A nanobody against a Telluria AAA domain-containing protein

Our target is an AAA domain-containing protein from the Telluria group, possibly just one domain of it. The site is formed by two helical stretches and their adjoining loops. The structures and outcomes here all reflect how a prediction model sees the interface, and none comes from the bench.

The target sequence: MAKAKKKSSEAAVFIYGPRGVGKTKNAEALMAHYGKSQALDYDHDTKPIPQDAIIFLLEPNPNFPRAIKFEDAMREAGLVE

The starting nanobody: QVQLVESGGGLVQPGGSLRLSCVASGFTISNYTMNWFRQAPGKEREFVAGVSPGGSRTYYADSVKGRFTVSRDDAKNTVYLQMNSLKPEDTGVYYCKRARSNEGPYLWGQGTQVTVSS

Here is the predicted structure of the unmutated complex.
Amino acid sequence: MAKAKKKSSEAAVFIYGPRGVGKTKNAEALMAHYGKSQALDYDHDTKPIPQDAIIFLLEPNPNFPRAIKFEDAMREAGLVE
Amino acid sequence: QVQLVESGGGLVQPGGSLRLSCVASGFTISNYTMNWFRQAPGKEREFVAGVSPGGSRTYYADSVKGRFTVSRDDAKNTVYLQMNSLKPEDTGVYYCKRARSNEGPYLWGQGTQVTVSS
């Protein structure tokens, strides 16, 4: 089956939050919720963004307007109320 | 119509083992990542383990890695959690969860109680 090419915002899941909010600690659970196989920190030098990844941002970024706030992702994944 | 039903919980001594089952009805699990969570009284719900479609990826919380094994049997529409080397801190209600997909909201089971006590 050929996979349709998806935009980075639809294929990869972007989650933003400052350092120390628990992104790394919760990466495994977030990957399990969003069905992703890796979690990466955003780097401006990043090649094409892998579709199978969660991409962590430190702050909102206009290039990724559909990025999810870390607290909202945690709530959706069932990790907080 | 759709539901997840967990079973296999019980009272077990520290160091013991239990195998939990989660049977899905009203849908087939084949295309979903299936997850286990747990919650002890007075504590937040925490992720335990998950398994992707086809079983190609498994996910584990650090606290259970090496002791718990998640698996699936799509022919039986069932997900399993093998829990070995159980500790009192593993006590809680264990929930099966269908992870979010393109078409549907997530789905929780009703839970099964696991108590690890001497």

Numbering runs sequentially along each chain, without an antibody scheme. At the outset, the binder's framework Phe47 rests on target Glu28, Ala29 and Ala32, its Phe37 on Leu79, and its Trp108 on Gly78, with CDR2 and CDR3 adding further contacts. Substitutions are always in the binder, and the partners they touch are in the target. Each mutant is built on the running best and compared with it.

We begin in CDR3 with Arg100Phe + Glu103Tyr. Arg100 lies against His33 and forms a salt bridge with Glu76, while Glu103 has no steady partner. Predicted affinity is much lower. The model cannot place this mutant reliably, perhaps because phenylalanine has no charge to offer Glu76.

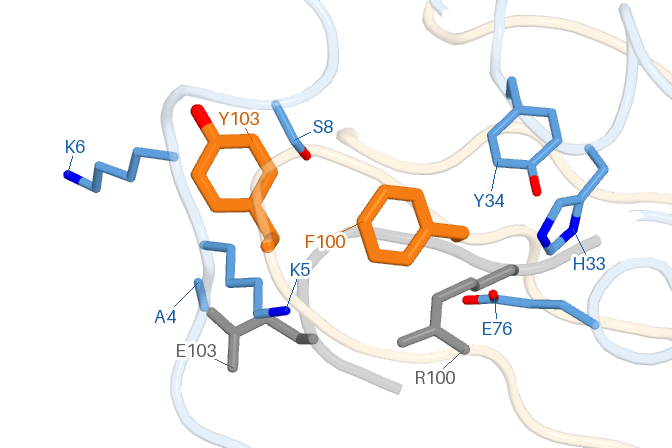
Arg100Phe + Glu103Tyr near target His33 and Glu76, with old side chains gray, new ones orange and target residues blue. In every panel, a dashed line is a polar contact in that particular model; some don't hold up in repeat predictions, and the text doesn't count them.

Arg100Tyr + Asn102Asp replaces the same arginine and a CDR3 neighbor with no lasting contact. By the model, binding is far less likely. No clear pose emerges; tyrosine can hydrogen bond, but it cannot supply a salt bridge.

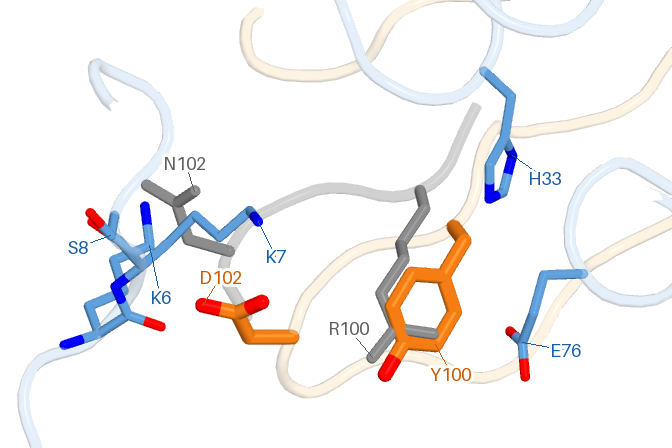
Arg100Tyr + Asn102Asp with target His33 and Glu76.

Next comes Tyr59Phe + Lys97Gln + Tyr106Ser. In CDR2, Tyr59 covers Glu28, Met31 and Ala32 and hydrogen bonds to the Lys36 backbone. In CDR3, Lys97 bonds to the Ala77 backbone and Tyr106 grazes Glu76. Predicted affinity falls steeply. The placement is uncertain, and losing either the Tyr59 hydroxyl or the lysine's charge could be responsible.

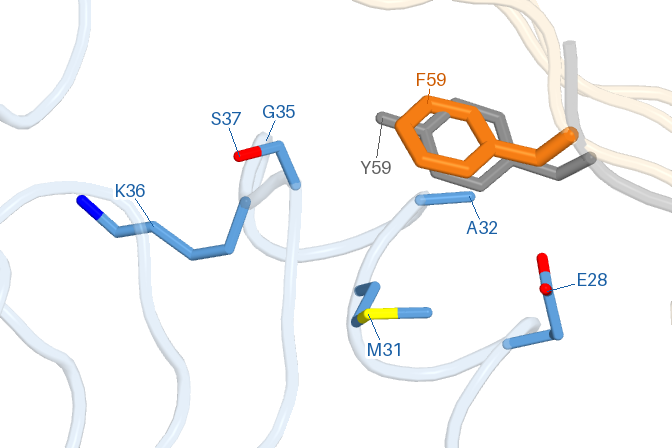
Tyr59Phe beside target Glu28, Met31, Ala32 and Lys36.

In Arg57Lys + Thr58Ser + Lys97Phe, the outgoing CDR2 arginine touches Ser37 and bonds to its backbone, Thr58 brushes Glu28, and Lys97 bonds to Ala77. This mutant is much less likely to bind, by the model. Its pose is unresolved, though a phenyl ring certainly cannot donate the lysine's hydrogen bond.

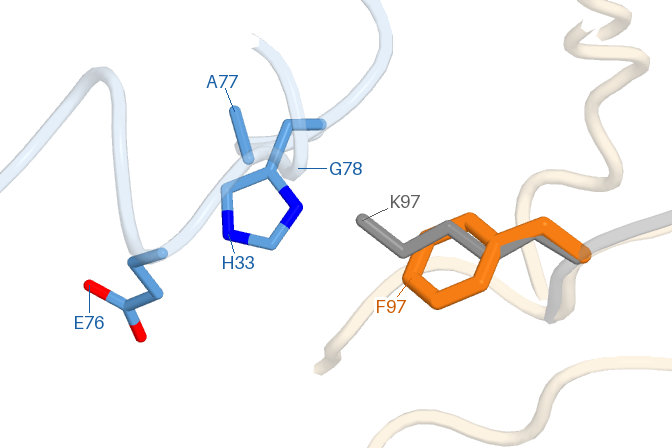
Lys97Phe overlaid on the earlier pose, near target His33 and Ala77.

Thr58Tyr + Arg100Gln exchanges that light touch on Glu28 and the arginine paired with Glu76. Predicted affinity is lower. There is no dependable pose, but a neutral residue at 100 again accompanies a loss, suggesting that polarity alone is not enough.

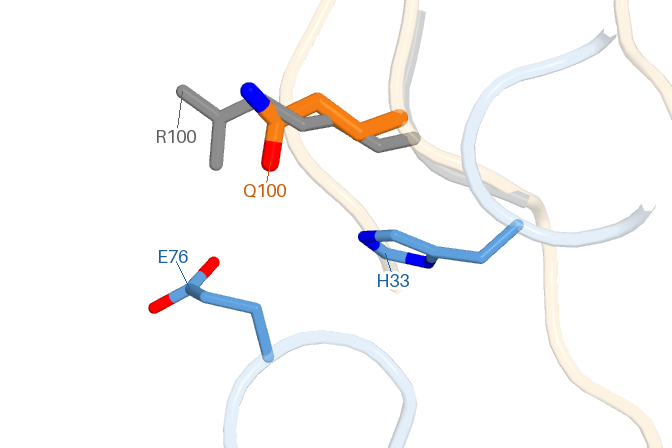
Arg100Gln with target His33 and Glu76.

Now take Thr33Ile + Tyr106Thr. Thr33, in CDR1, only skims Ala32 and Gly35, as Tyr106 does Glu76. Predicted affinity is higher, and this becomes the running best. Ile33 settles against Gly35, while Thr106 stays marginal. Elsewhere, binder Asn35 gains a hydrogen bond to the Ala32 backbone and Phe37 reaches Gly78. Glycine leaves the backbone exposed, so the larger, nonpolar isoleucine may fit it more snugly, although either substitution could contribute.

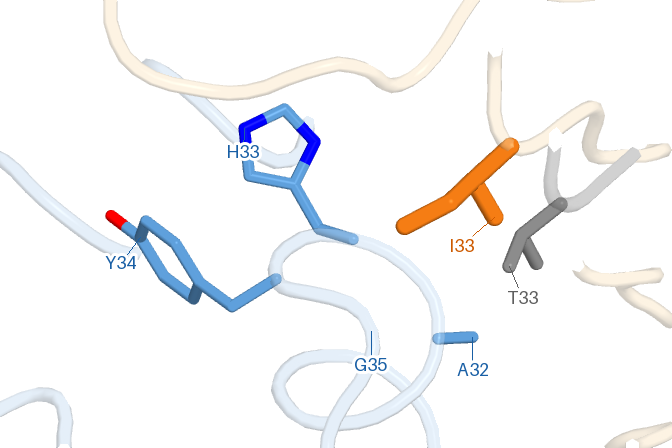
Thr33Ile against target Ala32 and Gly35.

Asn35Asp + Ser101Asn alters that CDR1 asparagine, which rests on and bonds to Ala32, and a CDR3 serine without steady contacts. The model finds binding far less likely. It settles on no pose, plausibly because aspartate cannot donate a hydrogen bond to a backbone carbonyl.

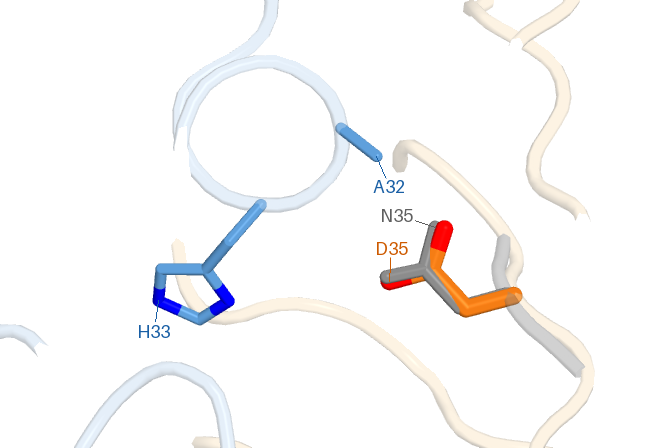
Asn35Asp overlaid on the earlier pose, by target Ala32 and His33.

Back in CDR3, we have Arg100Lys + Thr106Asn. In the running best, Arg100 merely brushes His33, and Thr106 hardly reaches Glu76. Predicted affinity rises, and both substitutions are kept. Lys100 forms a salt bridge with Glu76, and Asn106 hydrogen bonds to its backbone. Holding one residue in two ways probably helps, but we cannot divide the credit.

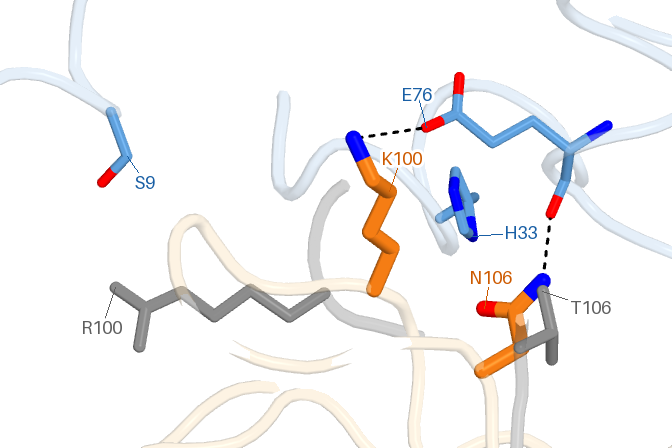
Arg100Lys + Thr106Asn around target His33 and Glu76.

Tyr32Asp + Gly54Asp + Glu103Arg changes one position in each CDR, none in steady contact with the target. By the model, this mutant is more likely to bind, so it becomes the running best. The new residues find no steady partners either, leaving the gain unexplained by contacts.

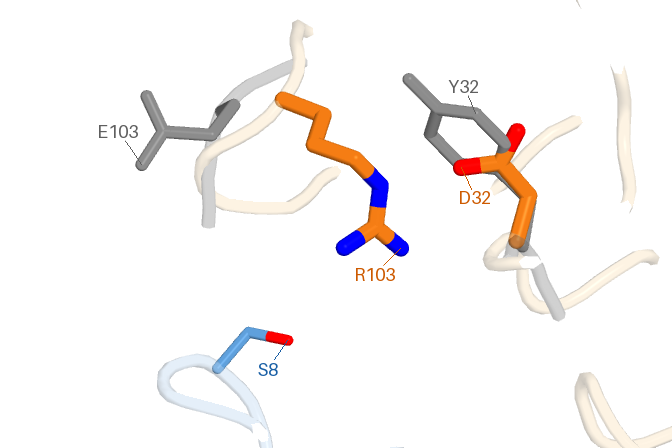
Glu103Arg and Tyr32Asp, shown with target Ser8.

Lys100Glu + Arg103Ser removes the lysine paired with Glu76 and the unpartnered arginine. Predicted affinity drops sharply. The binder has no convincing placement, and repulsion between Glu100 and target Glu76 is a likely cause.

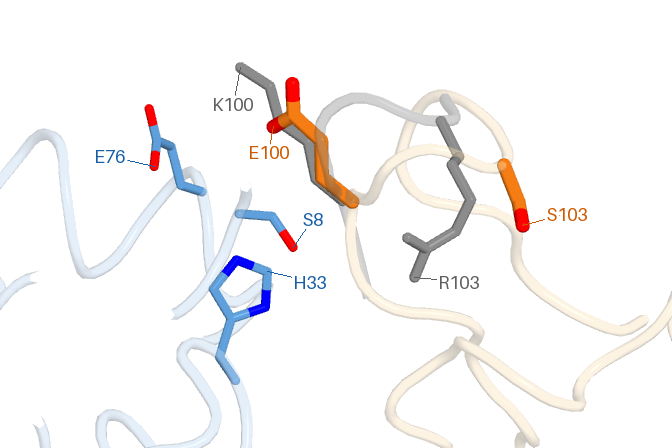
Lys100Glu + Arg103Ser overlaid on the earlier pose, with target Ser8, His33 and Glu76.

Asn35Thr + Arg57Lys + Asn106Pro involves three residues that bond to target backbone: Asn35 at Ala32, Arg57 now at Gly35, and Asn106 at Glu76. Binding becomes much less likely in the model. The pose is uncertain; threonine and lysine may miss their partners, and proline cannot donate a hydrogen bond.

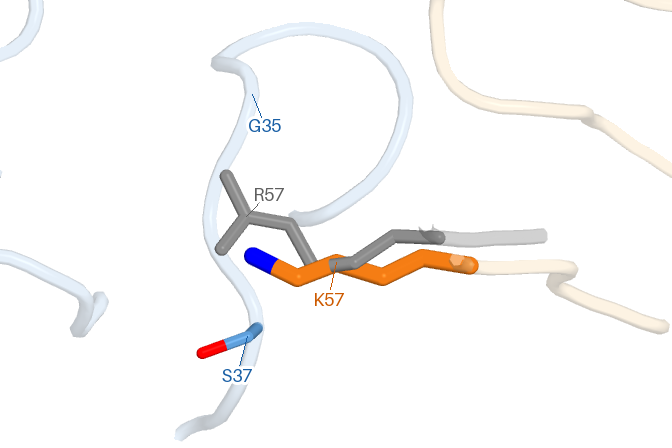
Arg57Lys near target Gly35 and Ser37.

With Thr58Arg + Ala99Leu, we replace the threonine grazing Glu28 and a CDR3 alanine tucked against His33. Predicted affinity is far lower. No reliable pose appears, possibly because one or both larger side chains crowd the interface.

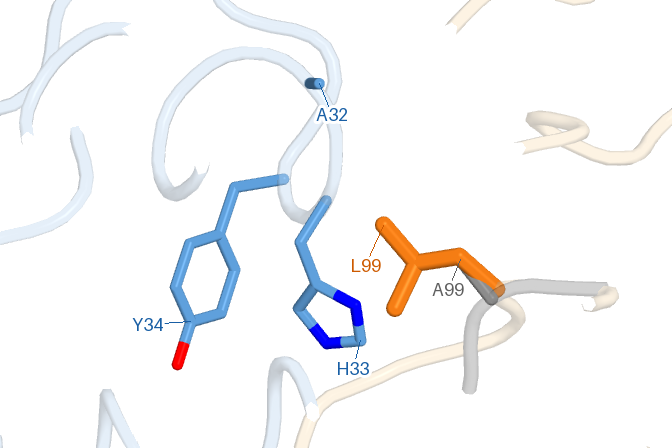
Ala99Leu overlaid on the earlier pose, beside target His33.

Consider Ile33Tyr + Arg57Leu + Tyr59Leu. Ile33 and Arg57 both meet Gly35, and Tyr59 spans the helix while bonding to Lys36. The model rates binding far less likely. It offers no firm placement, which may reflect two leucines unable to make the old side-chain hydrogen bonds.

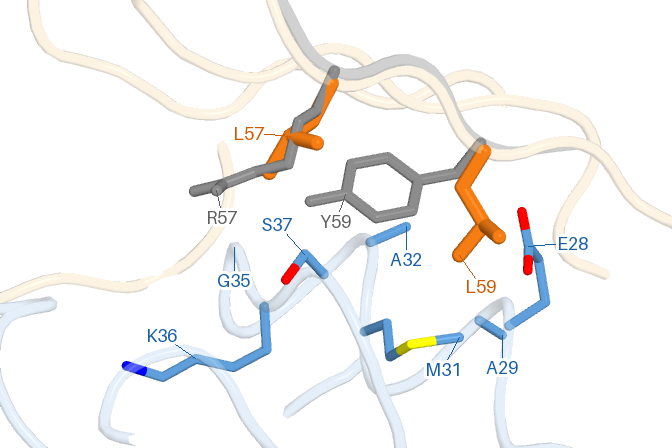
Tyr59Leu and Arg57Leu overlaid on the earlier pose, near target Ala32, Gly35 and Lys36.

Ile33Ala + Asn102Asp + Asn106Tyr changes the residue resting on Gly35, an unpartnered asparagine, and the one bonded to Glu76. Predicted affinity is much lower. Ala33 only grazes Ala32, Asp102 has no partner, and Tyr106 skims Arg75 and Glu76. Binder Asn35 loses Ala32, while Lys97 gives up a bond it had acquired to His33 and gains contacts with Glu76 and Gly78. The binder seems to shift, loosening its hold on the helix.

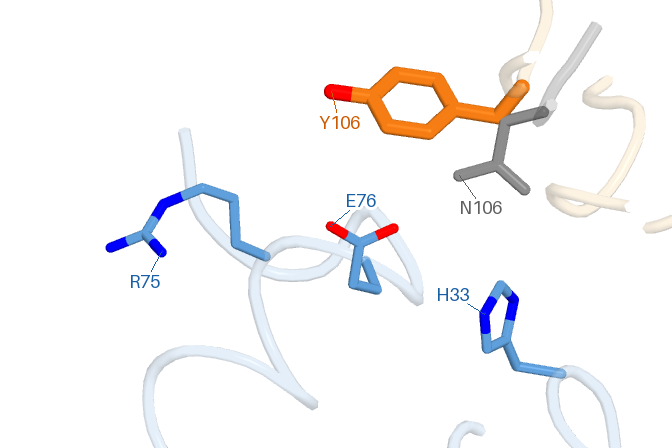
Asn106Tyr beside target Arg75 and Glu76.

Tyr59Trp + Lys97Asn replaces the tyrosine on the helix and the lysine bonded to His33 and Ala77. By the model, this mutant is far less likely to bind. Its pose is undetermined; tryptophan may be too bulky, or asparagine too short to link both partners.

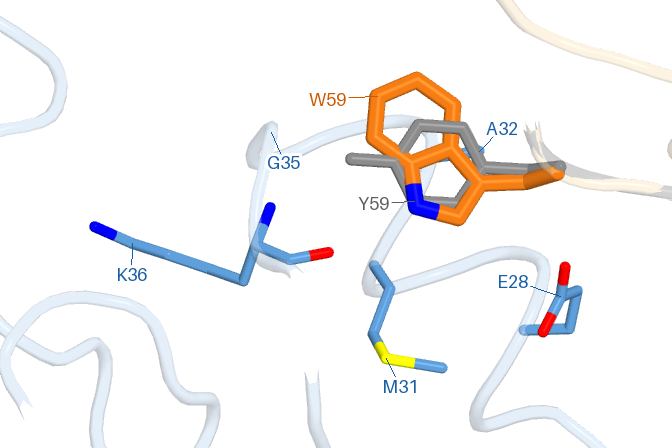
Tyr59Trp overlaid on the earlier pose, by target Glu28, Met31, Ala32 and Lys36.

Ile33Arg + Asn35Leu + Tyr59Asn replaces the Gly35 contact and the residues bonded to Ala32 and Lys36. Predicted affinity falls a long way. Arg33 lies against His33 and Tyr34 and bonds to the His33 backbone, Leu35 touches Ala32 and His33, and Asn59 bonds to Glu28 while touching Ala32. These contacts apparently fail to repay the lost backbone bonds, the uncovered Met31 and the departure of binder Phe37 from Gly78.

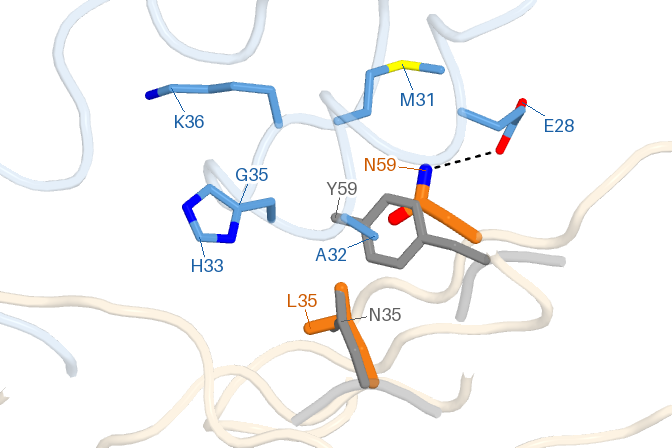
Tyr59Asn and Asn35Leu with target Glu28, Met31, Ala32 and His33.

The best design overall therefore carries Tyr32Asp + Thr33Ile + Gly54Asp + Arg100Lys + Glu103Arg + Tyr106Asn. Its predicted affinity is much higher than at the start, and the model is confident of its interface.

Its sequence: QVQLVESGGGLVQPGGSLRLSCVASGFTISNDIMNWFRQAPGKEREFVAGVSPDGSRTYYADSVKGRFTVSRDDAKNTVYLQMNSLKPEDTGVYYCKRAKSNRGPNLWGQGTQVTVSS

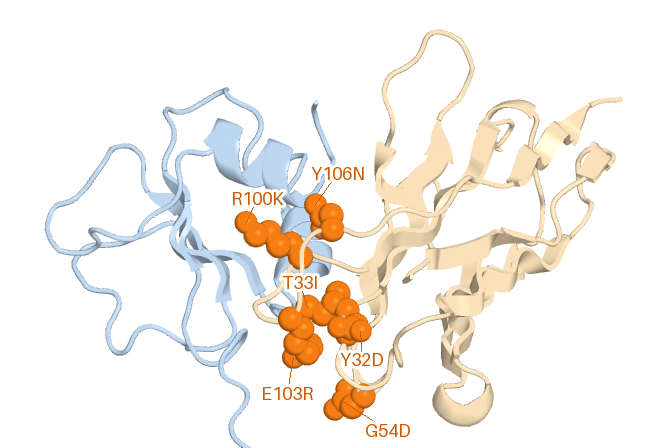
The final complex, with the target pale blue, the binder pale orange and side chains that differ from the start as orange spheres.

So what does this target want? Since every mutant combines substitutions, these are inferences. The predictions favor a positive side chain at binder position 100, facing target Glu76, and hydrogen bond donors that reach the target backbone: Asn35 to Ala32, Arg57 to Gly35, Tyr59 to Lys36, Lys97 to Ala77 and Asn106 to Glu76. They also favor close nonpolar fits, with Ile33 on Gly35, a small Ala99 on His33, and the Tyr59 ring across the helix. Framework Phe37, Phe47 and Trp108 supply aromatic packing and Tyr60 a backbone bond to Glu28, though none was varied. What the predictions discourage is a neutral or acidic residue at 100, added bulk at 58 or 99, and replacing Asn35, Arg57, Tyr59 or Lys97, even with a close chemical relative.